# A nanobody against a HIT domain-containing protein, mutation by mutation

The surface covered by this nanobody lay along a strand of the target and its flanking loops, and extended onto the helix near the C-terminus. It offered tyrosine rings, aliphatic side chains, exposed backbone and a short acidic stretch. The target was a HIT domain-containing protein from the Terrabacteria group.

Target sequence: MIKMNCIFCKIIKGDIPSYTIYEDDIVKVFLDVNPMSPGHMLIIPKKHFENLDDIDIDTLTHINEIAKKMHILLKEKLNIDGMSIIQNNGDVQEVKHYHMHLKPYYKENNGISVEEVYKKLIG

Starting nanobody sequence: EVQLVESGGGVVQPGGSLRLSCAASGFTVSPVIMYWYRQAAGIERELIASITGVGLTFYVDSVKGRFTISRDNSENTMYLQMNSLRAEDTGLYYCASQPLPSESSFPPRFYWGQGTLVTVSS

In silico complex, binder last:
Amino acid sequence: MIKMNCIFCKIIKGDIPSYTIYEDDIVKVFLDVNPMSPGHMLIIPKKHFENLDDIDIDTLTHINEIAKKMHILLKEKLNIDGMSIIQNNGDVQEVKHYHMHLKPYYKENNGISVEEVYKKLIG
Amino acid sequence: EVQLVESGGGVVQPGGSLRLSCAASGFTVSPVIMYWYRQAAGIERELIASITGVGLTFYVDSVKGRFTISRDNSENTMYLQMNSLRAEDTGLYYCASQPLPSESSFPPRFYWGQGTLVTVSS
Repeated sequence: MIKMNCIFCKIIKGDIPSYTIYEDDIVKVFLDVNPMSPGHMLIIPKKHFENLDDIDIDTLTHINEIAKKMHILLKEKLNIDGMSIIQNNGDVQEVKHYHMHLKPYYKENNGISVEEVYKKLIG
Repeated sequence: EVQLVESGGGVVQPGGSLRLSCAASGFTVSPVIMYWYRQAAGIERELIASITGVGLTFYVDSVKGRFTISRDNSENTMYLQMNSLRAEDTGLYYCASQPLPSESSFPPRFYWGQGTLVTVSS
């Protein structure tokens, strides 16, 4: 369900704008605005699940399917050299809404902005 | 100014076909996600199809195999081809997108068209 005080639920409702890369009836994919690297994106379920403790397997399966598609997109558009998938649970969570981080790795640093990354990824 | 204008709605018999158009002005459709939403009476708008700038598509199960989203970049227009229409497809159809801003700005805002009415009745 949607939770009124959750920042990710507000992004899903459209109350907070996002750099949306992909959206379907189950998930929304958008860029982290404070990225660890260019192309750092989040995959979140539209239903409010806190973490692995309450998210169902079908939703997890769908999130992983979308992660595979985003990995291809990142390779094609940003020429990434690798990618880490991170999903935090418990006291290391900053937001209590399930989110999968896709963190690109590059052998040589680049400094392109989130807006430039967005433009490259969408078209 | 950003505008999205839907057209192609109308009255059609069950099993019929319609092609909806979404003409965009004030931005280029080719690089952005374009969406089709549907709103039946008394129900919230539902996302039914989307297409990303790289051609990745989504369809909700109720329209999959019957509807096809596409775009023509030369005419700056998105389409929804609707085949095998059913009474439950009746509703107001909106296109939507998050256009690229011309200058650096916060995340792009979501814009809606005014909608085009599709009525499926015998």

All structures and binding effects described here were predicted by computation, and none was measured. Residues are numbered sequentially along each chain, without an antibody numbering scheme.

At the start, the first binding loop, CDR1, met target Thr20, Ile21 and Ile122. CDR2 ran along target Tyr22 to Asp25 and also reached Ile122, while CDR3 covered target Pro17 to Thr20 and the helix around Tyr118. Each trial altered the current lead, the best design up to that point, and was compared with it.

## Trial 1: P31R and E103G

Together, P31R in CDR1 and E103G in CDR3 made predicted binding stronger, and both were kept. Binder Pro31 had rested against target Ile122, whereas Arg31 only grazed Ile122 and Gly123. Binder Leu100 also lost its contact with Ile122, and position 103 had no steady partner before or after. These contacts did not explain the gain, and neither mutation could be credited alone.

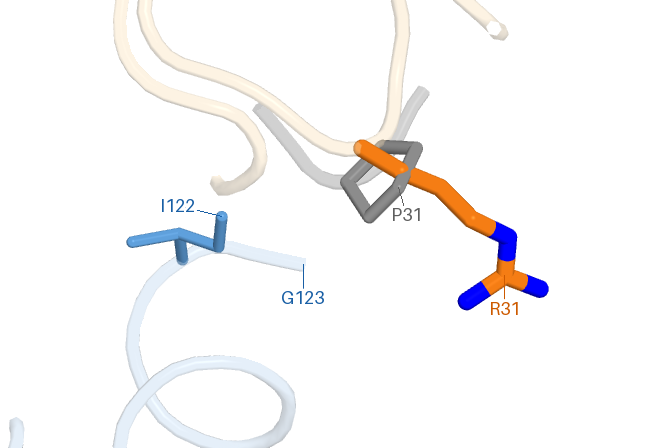
P31R, with the old side chain in gray, the new one in orange, and target Ile122 and Gly123 in blue. In every panel, a dashed line is a polar contact in that particular model; only those that persist from model to model count as bonds in the text.

## Trial 2: S104R

With S104R in CDR3, predicted binding was far weaker. Serine and arginine both merely brushed target Glu115, so the added positive charge found no steady salt bridge. The loop may have needed a small residue here, although the contacts gave no clear reason.

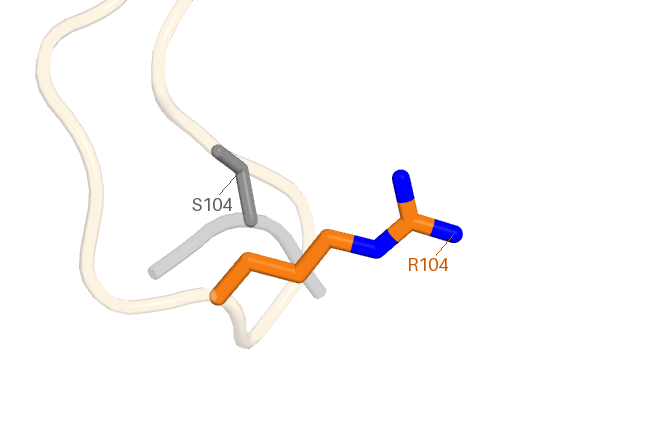
S104R, with no target residue near enough to be drawn.

## Trial 3: G53W and F58H

The CDR2 pair G53W and F58H weakened predicted binding greatly. Binder Gly53 had formed a backbone-to-backbone hydrogen bond with target Ile122, and binder Phe58 had lain against target Asp24 and Asp25. The variant could not be placed reliably on the target. Added bulk at 53, a more polar ring at 58, or both could have been responsible.

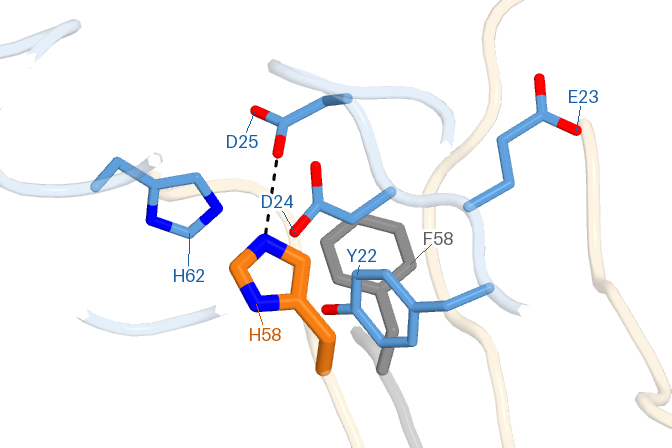
F58H with target Tyr22 to Asp25 and His62.

## Trial 4: V32A

V32A in CDR1 gave stronger predicted binding and joined the current lead. Like valine, alanine made only glancing contact with target Ile122. A smaller, unbranched side chain may have let the loop settle more comfortably, but no new contact accounted for the improvement.

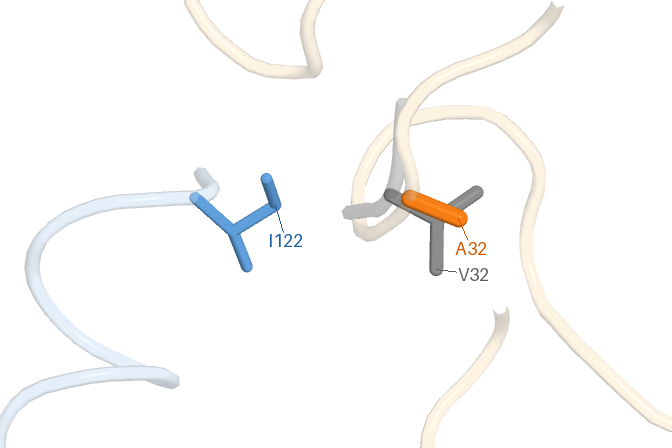
V32A beside target Ile122.

## Trial 5: T52I and P107L

Combining T52I in CDR2 with P107L in CDR3 left predicted binding much weaker. Binder Thr52 had skimmed target Ile21 and Tyr22, while Ile52 leaned on Ile122 instead. Binder Leu107 kept proline's contacts with target Pro17 and Tyr19 but lost Ser18. Among other shifts, binder Ile33 traded target Ile21 for Tyr22. The cost could not be divided between the mutations from this trial alone.

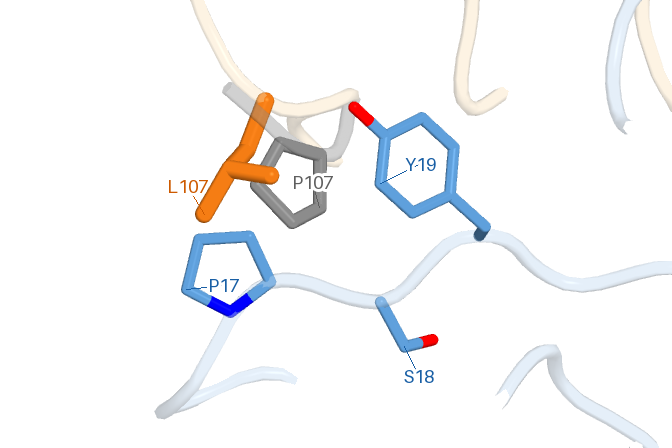
P107L with target Pro17, Ser18 and Tyr19.

## Trial 6: S105R

After S105R in CDR3, predicted binding was stronger, and the mutation was carried forward. Both residues sat at the fringe of target Tyr19 and Glu115. Arginine may have offered a loose electrostatic attraction to the glutamate, though no salt bridge appeared.

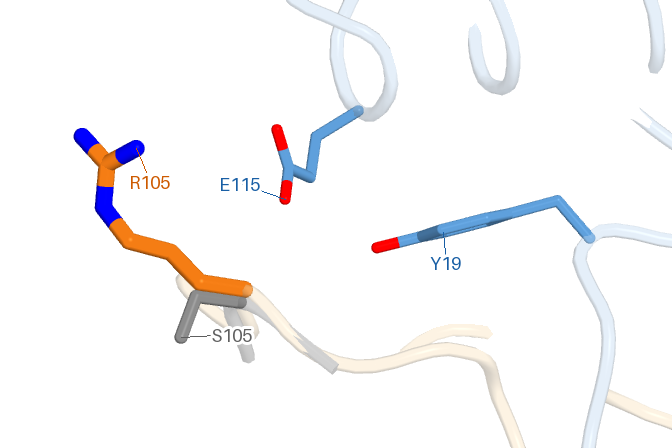
S105R near target Tyr19 and Glu115.

## Trial 7: P107L

On its own, P107L weakened predicted binding. Leucine again kept target Pro17 and Tyr19 and lost Ser18. Gains elsewhere, including a hydrogen bond from binder Tyr35 to target Glu23, did not compensate. Proline restricts the backbone and probably held CDR3 in a shape that matched this surface. The larger loss in trial 5 suggested that T52I had added its own cost, although the current lead had since changed.

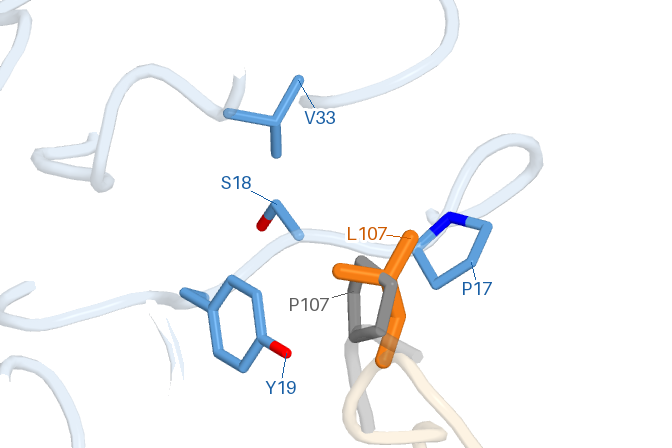
P107L with target Pro17, Ser18, Tyr19 and Val33.

## Trial 8: G53R and P107L

When G53R in CDR2 accompanied P107L in CDR3, predicted binding became far weaker. No dependable binding arrangement emerged, leaving the fate of the backbone bond to target Ile122 and the contacts along Pro17 to Tyr19 unknown. Since P107L alone had cost less in the same background, binder Arg53 probably added to the damage.

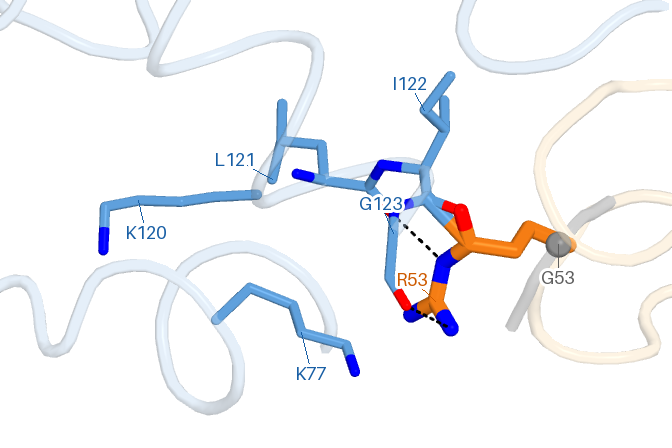
G53R with target Lys77 and Lys120 to Gly123.

## Trial 9: F106R

F106R in CDR3 left predicted binding essentially unchanged and was not adopted. Binder Phe106 had only lightly touched target Tyr19 and Glu115, while Arg106 hydrogen-bonded to Tyr19 through its own backbone. Tolerance of such different residues suggested that this side chain contributed little.

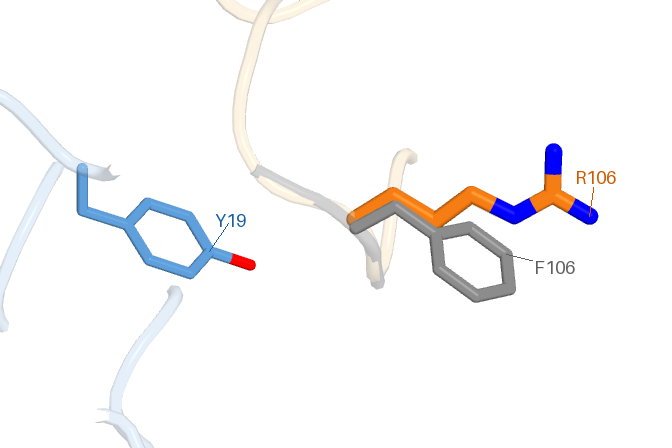
F106R beside target Tyr19.

## Trial 10: F58V

The CDR2 mutation F58V produced much weaker predicted binding. Valine kept target Asp24 and reached Tyr22, but gave up Asp25, which binder Val60 now touched. Binder Ser50 lost its hydrogen bond to the backbone of target Glu23, and binder Val54 left target Leu73. The broad phenyl ring may therefore have helped seat the rest of CDR2.

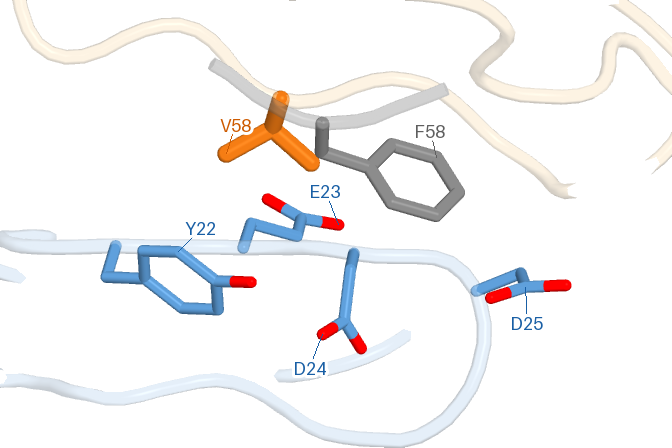
F58V with target Tyr22, Glu23, Asp24 and Asp25.

## Trial 11: G53R

G53R alone made predicted binding far weaker. In place of a complex with binder Gly53 bonded to the backbone of target Ile122, there was no trustworthy placement. Glycine allows close approach and backbone angles that other residues disfavor, and the hydrogen bond may have depended on either property.

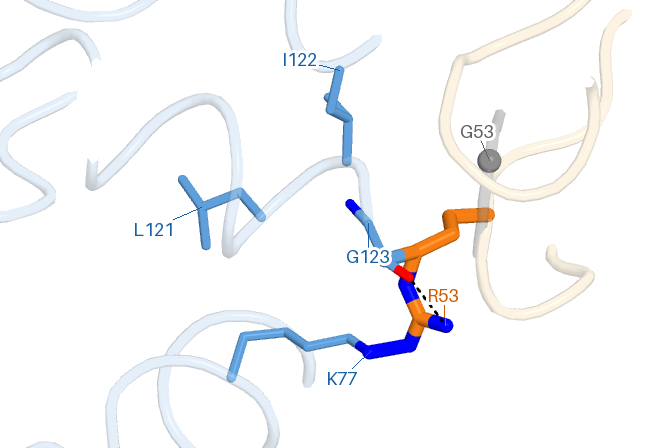
G53R with target Lys77, Leu121, Ile122 and Gly123.

## Trial 12: F58Y

Adding a hydroxyl through F58Y in CDR2 sharply weakened predicted binding. Tyrosine retained target Asp24 and Asp25, added Tyr22, and hydrogen-bonded to both the side chain and backbone of Asp25. These richer contacts did not explain the result. One possibility was that stripping water from the hydroxyl and the aspartate cost more than the new bonds returned.

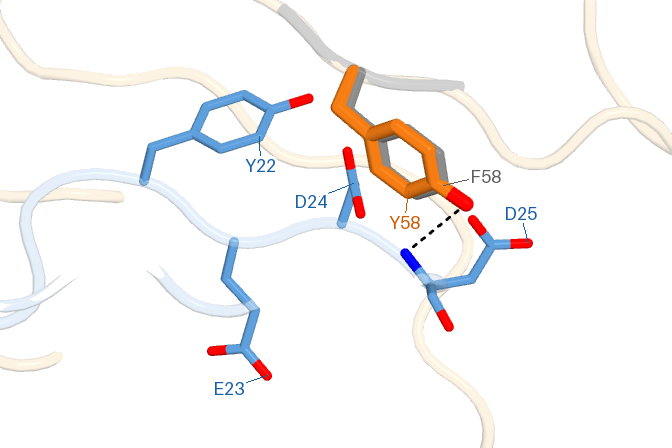
F58Y with target Tyr22 to Asp25.

## Trial 13: S50R

S50R in CDR2 led to far weaker predicted binding. Binder Ser50 had hydrogen-bonded to the backbone of target Glu23, whereas the arginine variant had no well-defined position on the target. Even with acidic residues nearby, a long cationic side chain probably could not fit where the short serine had sat.

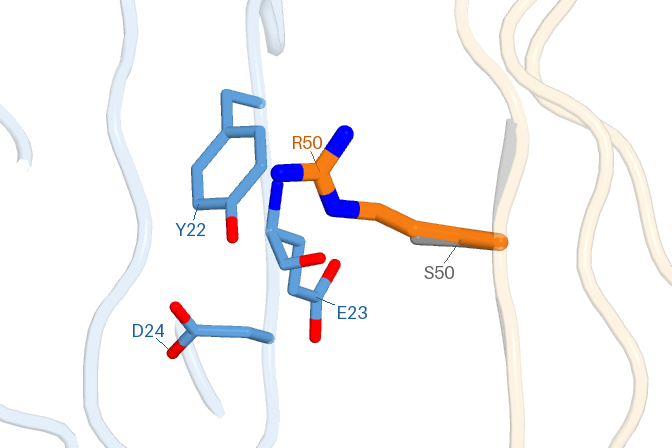
S50R laid onto the earlier design's pose, with target Tyr22, Glu23 and Asp24.

## Trial 14: P108I

With P108I in CDR3, predicted binding was much weaker. Binder Pro108 had bridged target Tyr19 and Tyr118, but isoleucine reached only Tyr19. Neighboring binder Pro107 lost target Ser18, while binder Phe106 settled against target Pro17 and Tyr19. Proline sits well against aromatic rings, and its removal probably disturbed both that fit and the loop's shape.

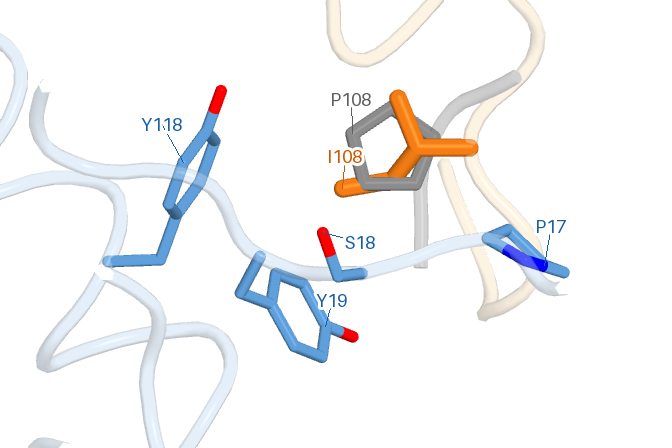
P108I with target Pro17, Ser18, Tyr19 and Tyr118.

## Trial 15: G53H

G53H in CDR2 weakened predicted binding by a wide margin. The modelled complex was too uncertain to show whether the backbone bond to target Ile122 survived. Histidine and arginine had now behaved alike despite their different chemistry, which pointed to the loss of glycine as the problem.

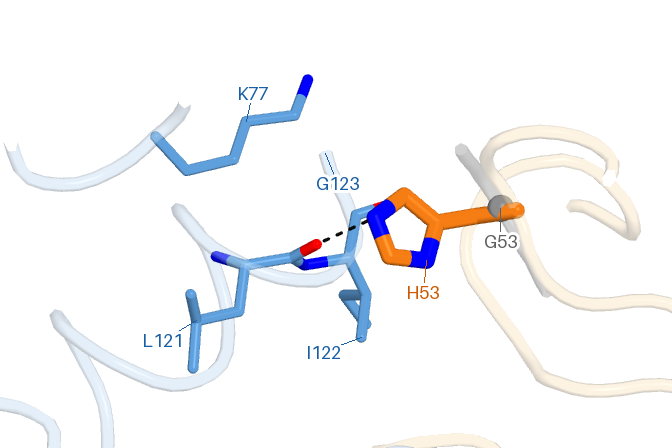
G53H with target Lys77, Leu121, Ile122 and Gly123.

## Trial 16: A32V and S104Y

Pairing A32V in CDR1 with S104Y in CDR3 gave far weaker predicted binding. Binder positions 32 and 104 stayed in marginal contact with target Ile122 and Glu115, respectively, and binder Gln98 gained a bond to the backbone of target Ser18. None of this explained the loss. A32V reversed an earlier gain and S104Y again put bulk at 104, so both may have contributed.

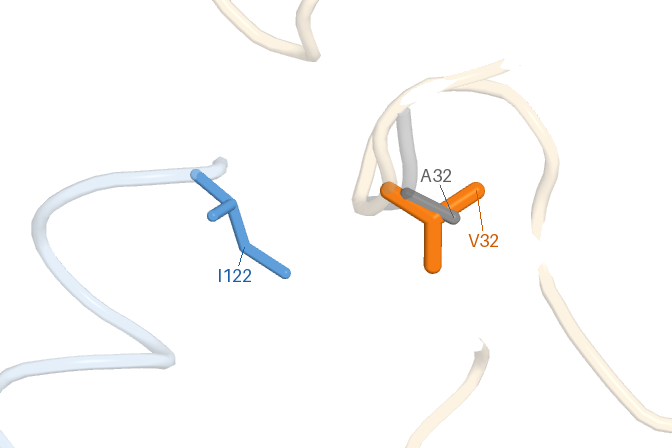
A32V beside target Ile122.

## Trial 17: F110K

F110K in CDR3 strengthened predicted binding, and the variant became the current lead. Binder Phe110 had lacked a steady partner, whereas lysine just reached target Glu23. Hydrogen bonds also appeared from binder Tyr35 to Glu23 and from the backbone of binder Arg105 to target Tyr19. The benefit may have come from positive charge near the acidic stretch, from these indirect adjustments, or from both.

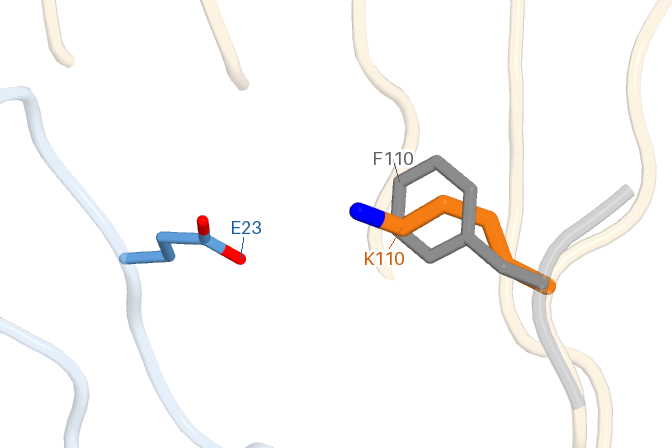
F110K near target Glu23.

## Trial 18: F58Y

Repeated in the design carrying Lys110, F58Y gave weaker predicted binding and was not kept. Tyrosine again added contact with target Tyr22 and hydrogen bonds to Asp25, while binder Arg105 lost its backbone bond to target Tyr19. The penalty was smaller than in trial 12, but phenylalanine was preferred in both backgrounds.

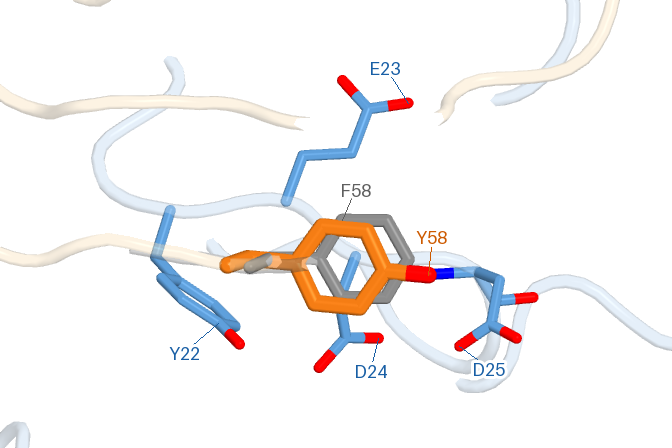
F58Y with target Tyr22, Glu23, Asp24 and Asp25.

## The resulting design

The best design overall came from trial 17 and carried P31R, V32A, E103G, S105R and F110K. Its predicted binding was far stronger than that of the starting nanobody, and its interface was modelled with confidence.

Final sequence: EVQLVESGGGVVQPGGSLRLSCAASGFTVSRAIMYWYRQAAGIERELIASITGVGLTFYVDSVKGRFTISRDNSENTMYLQMNSLRAEDTGLYYCASQPLPSGSRFPPRKYWGQGTLVTVSS

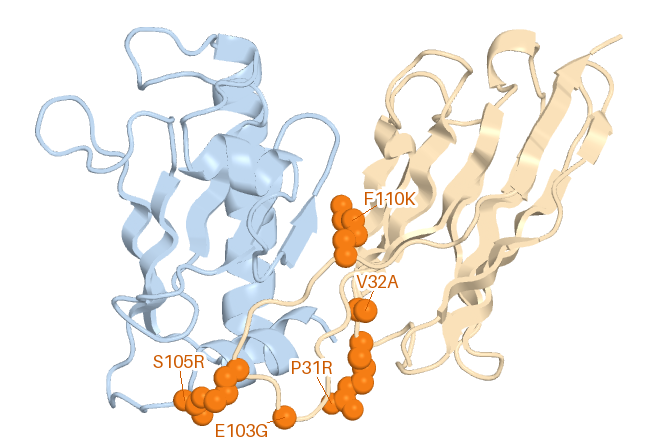
The whole final complex, with the target in pale blue, the binder in pale orange, and side chains that differ from the start as orange spheres.

## What this target wants from a binder

In CDR2, the predictions favored small residues where the binder met target backbone: Ser50 at target Glu23 and Gly53 at target Ile122. They also favored the nonpolar ring of Phe58 against target Asp24 and Asp25. In CDR3, they favored rigid prolines at 107 and 108, covering target Pro17 to Tyr19 and Tyr118. Binder Ile33, Leu47, Leu56 and Leu100 supplied further nonpolar contact, and Tyr35 and Gln98 supplied hydrogen bonds, although none of these was varied.

The predicted gains came at the margins, from a small alanine at binder position 32, basic residues at 105 and 110 near target glutamates, and the paired Arg31 and Gly103. The predictions argued against large side chains at binder positions 50, 53 and 104, against replacing either proline with a branched aliphatic residue, and against valine or tyrosine at 58. Neither added positive charge nor extra hydrogen bonds ensured stronger predicted binding, and the favored designs adjusted the rim while preserving the close-fitting core.